Biochemist: The target is a BclA C-terminal domain-containing protein: MPPDNAATVAPGTDVDFPQDGPTSGAAIVRTGPSTFNLSAIGTYQVLFQVSVSEAGQLVLTLDSGAGAVEQSYTVVGRATGTSQIVGMALVQTTVINSILTVRNPASESTALTITPLAGGTEPVSAHLVIMQIA

The starting nanobody, numbered sequentially, is: EVQLVESGGGLVQPGRSLTLSCAASGFTGSFDSMTWYRQAPGKQRELVAFIWGERIYYADSVKGRFTISRDNAKNSIYLQMNSLRPEDTALYYCAAYSKYGLDGKYANFYWGQGTQVTVSS

In silico complex, binder last:
Amino acid sequence: MPPDNAATVAPGTDVDFPQDGPTSGAAIVRTGPSTFNLSAIGTYQVLFQVSVSEAGQLVLTLDSGAGAVEQSYTVVGRATGTSQIVGMALVQTTVINSILTVRNPASESTALTITPLAGGTEPVSAHLVIMQIA
Amino acid sequence: EVQLVESGGGLVQPGRSLTLSCAASGFTGSFDSMTWYRQAPGKQRELVAFIWGERIYYADSVKGRFTISRDNAKNSIYLQMNSLRPEDTALYYCAAYSKYGLDGKYANFYWGQGTQVTVSS
């Protein structure tokens, strides 16, 4: 179901990635609008770019079976609005089938408004690249 | 922790069918996506099927034999497993994602404990 208001990501909630990109193998599987299953225990390179209107931050979360945990070293942000938040981090999993998301940190007070067209005519999706490197 | 409960596992003969169910108790919202995993002895946990809105996925090993379905009124999903084979023997887990969680505030991913399916004569 599409959002009724502009695609917003409230504090403590995850960024949706509406379109699939290329994949190889079954090691990384998108299981929902914002959730990515990392099948093997390993180290994953994660890059994201999200166009938002407000100043704010994004963080990666991992759920290893007991609830999502923000990976605080992955927090990135932007002090001014109407641009992109871009992050890149390595994420190490300790259990199989860990779930990765990109989250507006729970400690934030401002929802982030996703700008799906960013002033153009082509859809501008939030972008996420995940690659297992070890 | 015990927010999702699987049932319907058991011992069956090859070629027979089972229906697994997974239900959330004490939760009045809806899940955005729901997933079945399985783990056979000595193997890695395998993603079997998921349902997310109108999107449905099946692993190649079960496509054509298993069917996932969802009852939004009961916050439940089902896995109809037909033409069962010994290689389908595994502990089957359900999992679910809710953008606002059980508390209506924070996104959360919920795991079940699993139900055993054994396919042998």

Structural biologist: All structures and binding outcomes here are computational predictions, not measurements.

Biochemist: What do the nanobody edits Arg55Trp and Tyr97His do?

Structural biologist: They are predicted to weaken binding greatly. Originally, binder Arg55 forms a salt bridge with target Asp20, while binder Tyr97 hydrogen-bonds to target Asp14 and Ser34. The variant has no reliable placement, so its contacts are unknown.

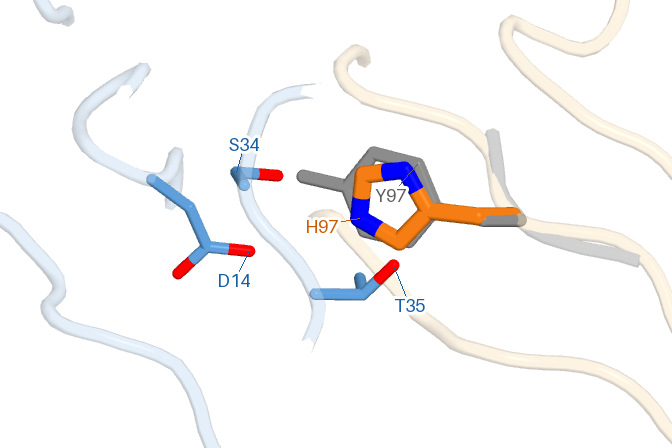
Tyr97His near target Asp14, Ser34 and Thr35, with the old side chain gray, the new orange and target residues blue. Each close-up shows one of several predicted models, with close polar atoms joined by dashes; a bond that most other predictions lack is treated as absent in the text.

Biochemist: And Thr35Tyr with Phe109Tyr?

Structural biologist: This design is predicted to bind worse. Binder Thr35 only grazes target Thr31, and binder Phe109 rests against target Ile99. The larger replacements may fit poorly, but their positions are uncertain.

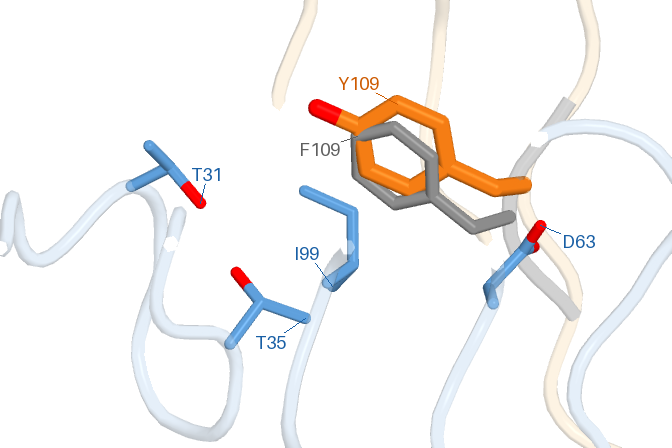
Phe109Tyr beside target Asp63 and Ile99.

Biochemist: What about Ser33Asn with Ala107Gln?

Structural biologist: They are predicted to impair binding severely. Binder Ser33 hydrogen-bonds to the target's Thr31 backbone, and binder Ala107 uses its own backbone to bond with target Gly12 and Arg103. Longer side chains might obstruct such close approaches, though no clear pose shows this.

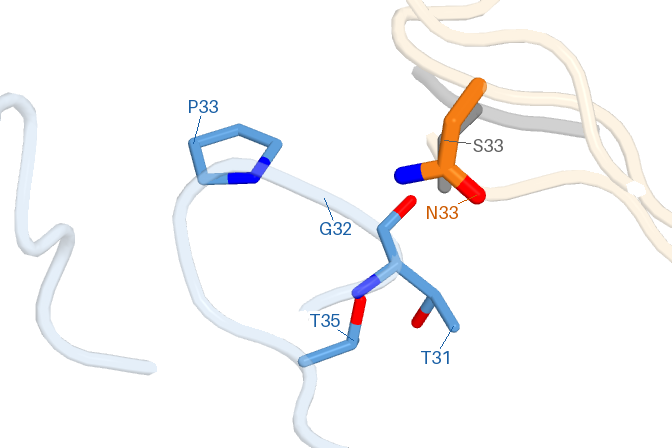
Ser33Asn near target Thr31, Gly32 and Pro33.

Biochemist: How do Tyr106Asp and Ala107Pro fare?

Structural biologist: The design is predicted to bind much worse, and cannot be placed dependably. Aspartate removes a ring that lies against target Gly12 and Ala106, while proline lacks a backbone NH for hydrogen bonding. Either could matter.

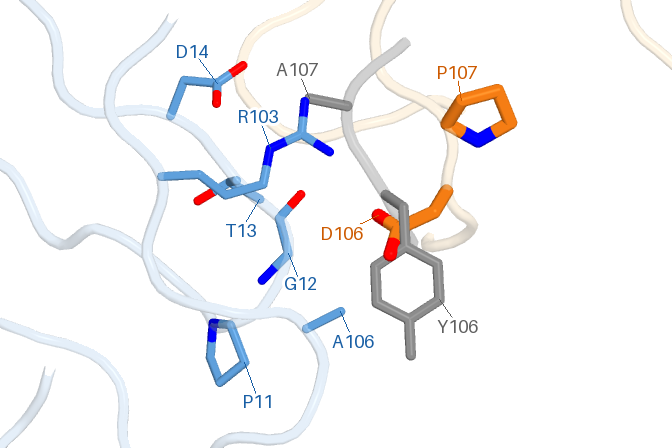
Tyr106Asp and Ala107Pro near target Gly12, Arg103 and Ala106.

Biochemist: Suppose Lys99Leu accompanies Ala107Gln?

Structural biologist: That is predicted to weaken binding sharply. Binder Lys99 contacts target Thr13 and pairs with Asp16; the new contacts are unresolved. Ala107Gln recurs in a poor design, making it suspect, though not proven responsible.

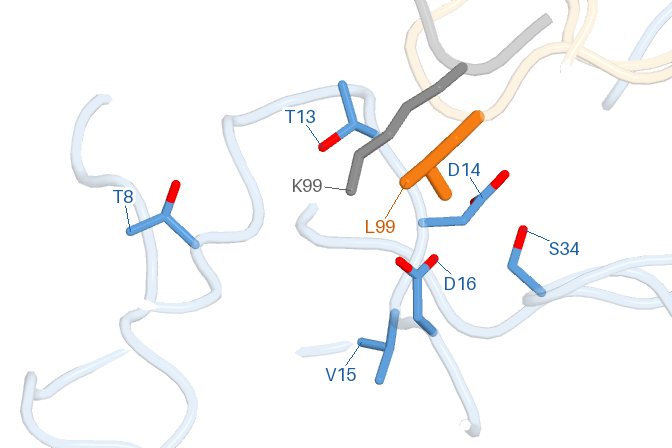
Lys99Leu overlaid on the earlier pose, near target Thr13 and Asp16.

Biochemist: What happens with Arg55Gln and Tyr97Arg?

Structural biologist: The nanobody is predicted to bind far worse, with no trustworthy arrangement. Glutamine removes the charge facing target Asp20, and arginine replaces the ring against target Thr35, so the original chemistry probably matters at one site or both.

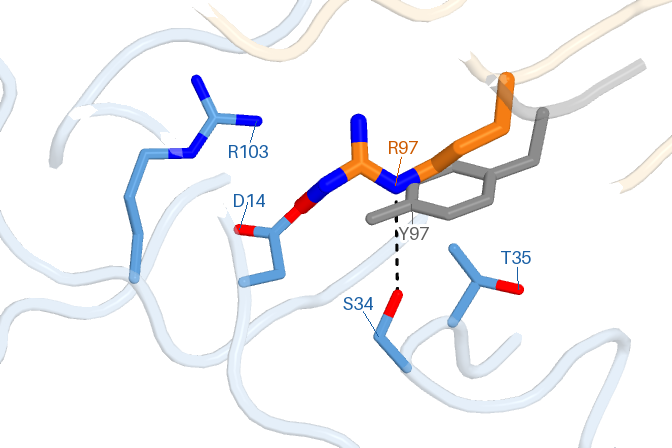
Tyr97Arg near target Asp14, Thr35 and Arg103.

Biochemist: And Phe50Glu with Trp52Gln?

Structural biologist: These are predicted to impair binding heavily. The original rings together cover the target from Arg30 to Pro33. Removing both may sacrifice too much packing, although the replacements cannot be located reliably.

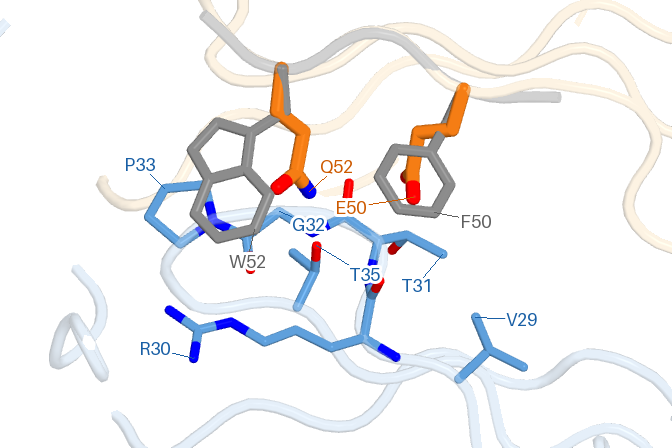
Phe50Glu and Trp52Gln overlaid on the earlier pose, near target Arg30 through Pro33.

Biochemist: What does Phe50Asn do alone?

Structural biologist: It is predicted to improve binding, and this design replaces the start as the current lead. Phenylalanine leans on target Arg30 and Thr31; asparagine keeps the Thr31 contact and adds a hydrogen bond to its backbone. A small amide seems to suit that accessible backbone. Binder Leu47 also trades contact with target Thr31 for Asn37.

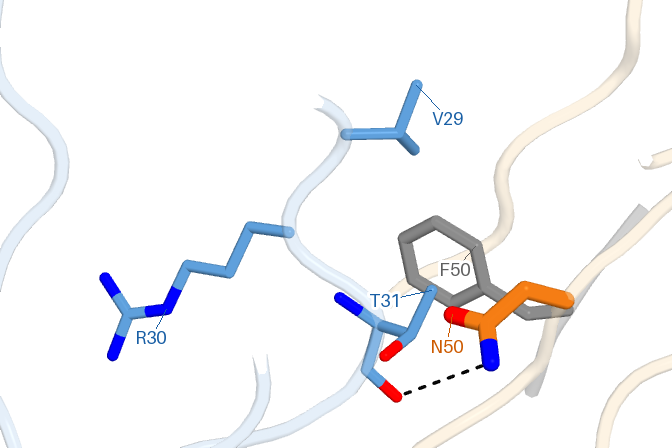
Phe50Asn beside target Val29, Arg30 and Thr31.

Biochemist: What if we add Tyr57Val and Lys99His?

Structural biologist: The result is predicted to bind worse than the current lead. Valine scarcely reaches target Val29, where tyrosine packs. Histidine touches target Thr13 and Asp14 but loses lysine's bonds to the Asp14 backbone and Asp16. The two effects cannot be separated.

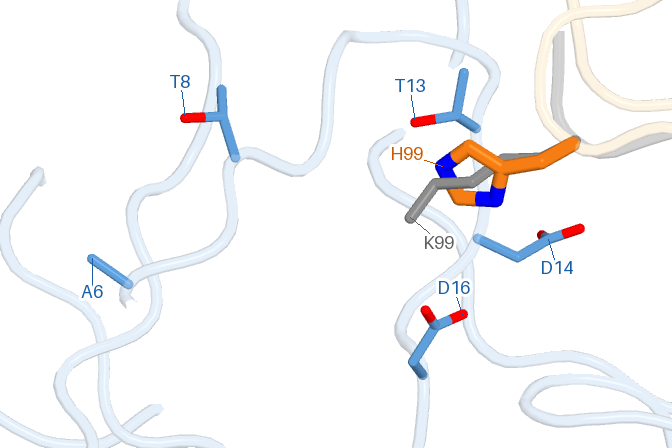
Lys99His near target Thr13, Asp14 and Asp16.

Biochemist: How about Ser33Lys with Lys99Asn?

Structural biologist: They are predicted to weaken binding substantially, leaving the pose uncertain. The serine bonded to target Thr31 and the lysine paired with target Asp16 both go. Crowding at binder position 33 is one possible explanation.

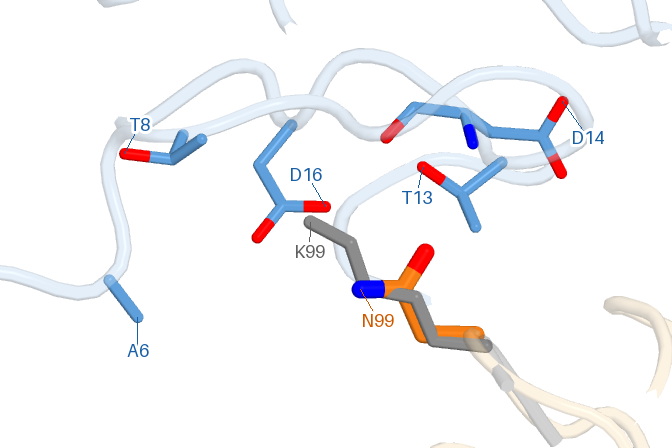
Lys99Asn overlaid on the earlier pose, near target Asp14 and Asp16.

Biochemist: And Trp52Tyr by itself?

Structural biologist: Predicted binding is essentially unchanged. Either ring covers target Arg30 through Pro33, suggesting that this patch accepts both aromatic surfaces. The current lead keeps tryptophan.

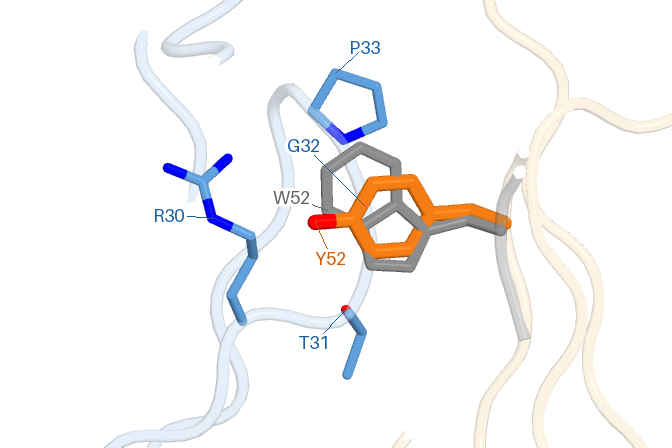
Trp52Tyr beside target Arg30 through Pro33.

Biochemist: What comes of Asn50Phe with Ala107Gly?

Structural biologist: This design is predicted to bind much worse. Phenylalanine contacts target Val29 through Thr31 but gives up asparagine's hydrogen bond. Glycine bonds to target Arg103 instead of Gly12, and may loosen the binder's loop. The reversion probably contributes, given the earlier single edit.

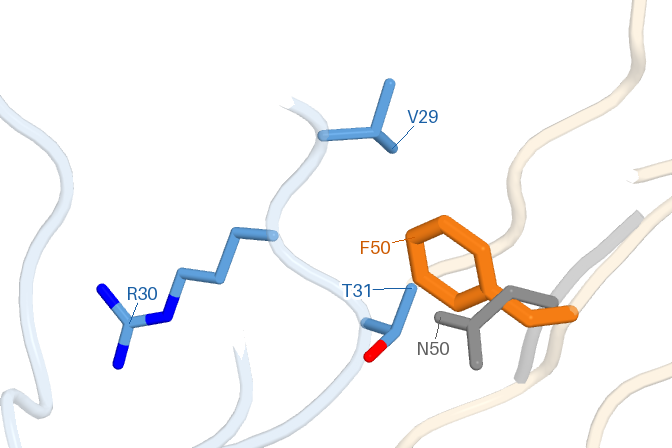
Asn50Phe beside target Val29, Arg30 and Thr31.

Biochemist: What about Asn108Thr with Phe109Arg?

Structural biologist: They are predicted to strengthen binding, and both join the current lead. Arginine preserves contact with target Ile99 and adds a salt bridge to Asp63, plausibly suiting a hydrophobic spot beside an acid. Threonine makes no lasting contact, though an indirect contribution remains possible. Binder Trp111 gains a hydrogen bond to the target's Gly65 backbone, while binder Arg45 loses packing with target Ile96 and binder Tyr97 its bond to target Ser34.

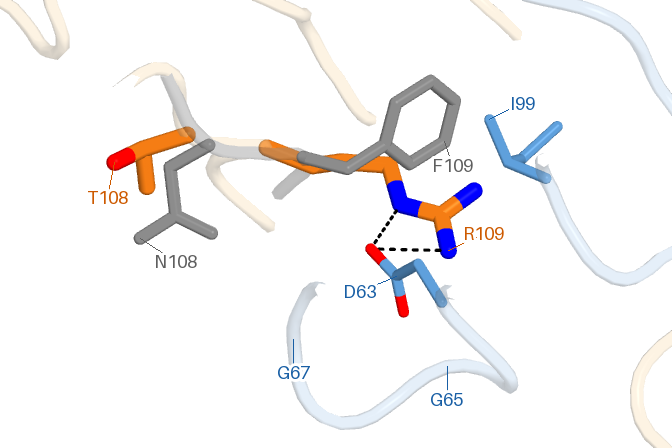
Asn108Thr and Phe109Arg near target Asp63, Gly65, Gly67 and Ile99.

Biochemist: And Lys99Pro with Lys105His?

Structural biologist: The design is predicted to bind better and becomes the current lead. The contacts do not explain why. Proline loses the salt bridge to target Asp16, histidine merely brushes target Pro11 and Gly12, and binder Asp32 now sits near that like-charged Asp16. Proline might favorably stiffen the loop, but that is conjecture.

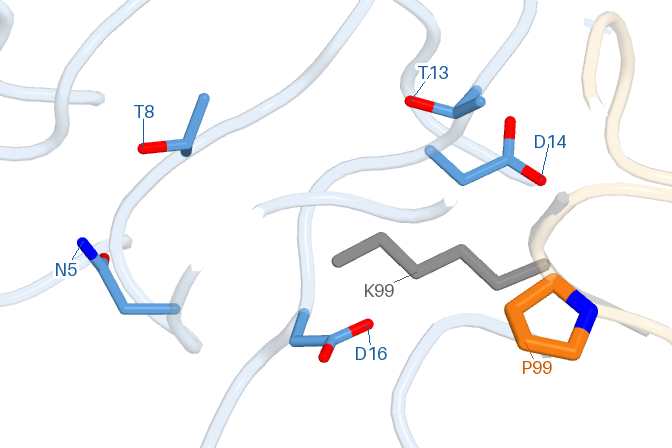
Lys99Pro near target Thr13, Asp14 and Asp16.

Biochemist: How do Trp52Tyr and Tyr97Glu fare?

Structural biologist: They are predicted to impair binding greatly, with no dependable pose. Since Trp52Tyr alone is roughly neutral in an earlier design, suspicion falls on glutamate, which replaces a hydrogen-bond donor to target Asp14 with a potentially repelling charge.

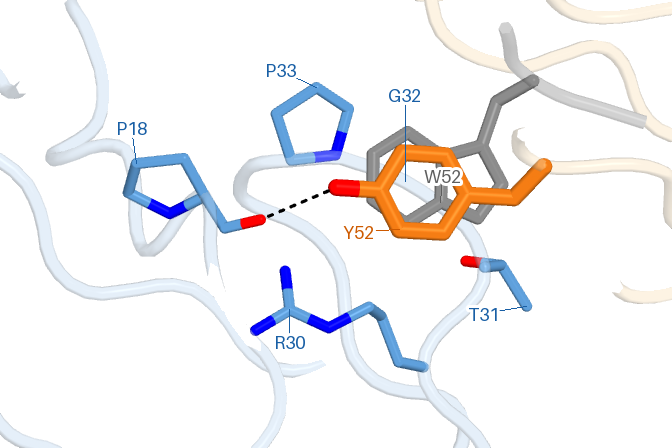
Trp52Tyr near target Pro18 and Arg30 through Pro33.

Biochemist: What does Arg109Lys do?

Structural biologist: It is predicted to weaken binding sharply. Lysine keeps the charge but loses the salt bridge to target Asp63, and binder Trp111 loses its bond to target Gly65. Arginine's reach and broad guanidinium group appear to matter beyond charge alone.

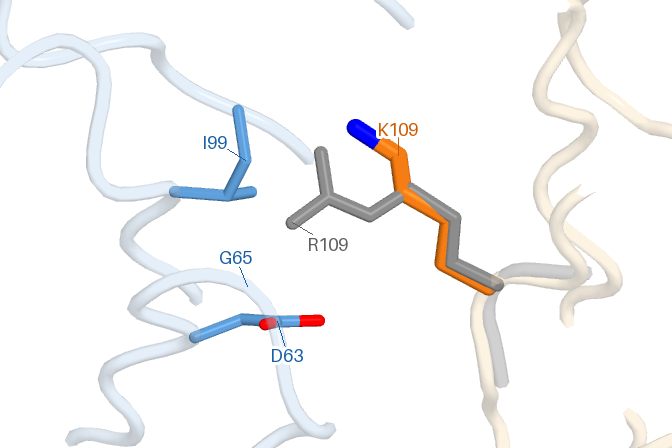
Arg109Lys near target Asp63, Gly65 and Ile99.

Biochemist: And Trp52Tyr with Asp103Ser?

Structural biologist: That design is predicted to bind worse. Tyrosine retains the packing and adds a hydrogen bond to target Arg30, while binder position 103 has no persistent contact before or after. Other contacts look favorable too, so the interface does not explain the decline.

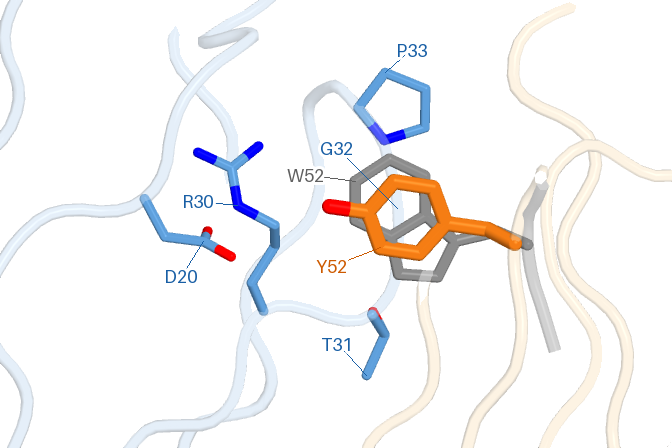
Trp52Tyr near target Asp20 and Arg30 through Pro33.

Biochemist: Which design comes out best overall?

Structural biologist: The one carrying Phe50Asn, Lys99Pro, Lys105His, Asn108Thr and Phe109Arg. It is predicted to bind far better than the start, with a confidently modelled interface: EVQLVESGGGLVQPGRSLTLSCAASGFTGSFDSMTWYRQAPGKQRELVANIWGERIYYADSVKGRFTISRDNAKNSIYLQMNSLRPEDTALYYCAAYSPYGLDGHYATRYWGQGTQVTVSS

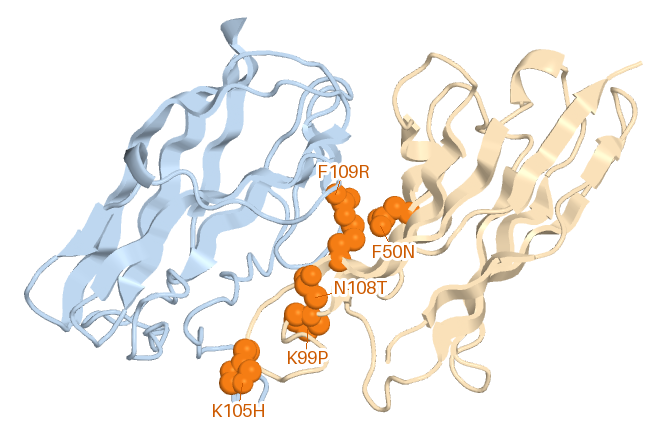
The final complex, with the target pale blue, the binder pale orange and side chains differing from the start as orange spheres.

Biochemist: So what does this target want from a binder?

Structural biologist: The predictions favor small polar side chains, binder Ser33 and Asn50, bonding to the target's Thr31 backbone, with an aromatic ring at binder position 52 covering target Arg30 through Pro33. They also favor partners for the target's acids: binder Arg55 for Asp20, Tyr97 for Asp14 and Arg109 for Asp63. Binder Tyr106 and Ala107 supply packing and backbone bonding around target Gly12, while a salt bridge to target Asp16 appears dispensable.

On the binder, the predictions argue most directly against lysine at 109 and phenylalanine at 50. Larger residues at 33, an acid at 97, and replacing Arg55 or Ala107 also look unfavorable, though that evidence comes only from paired edits.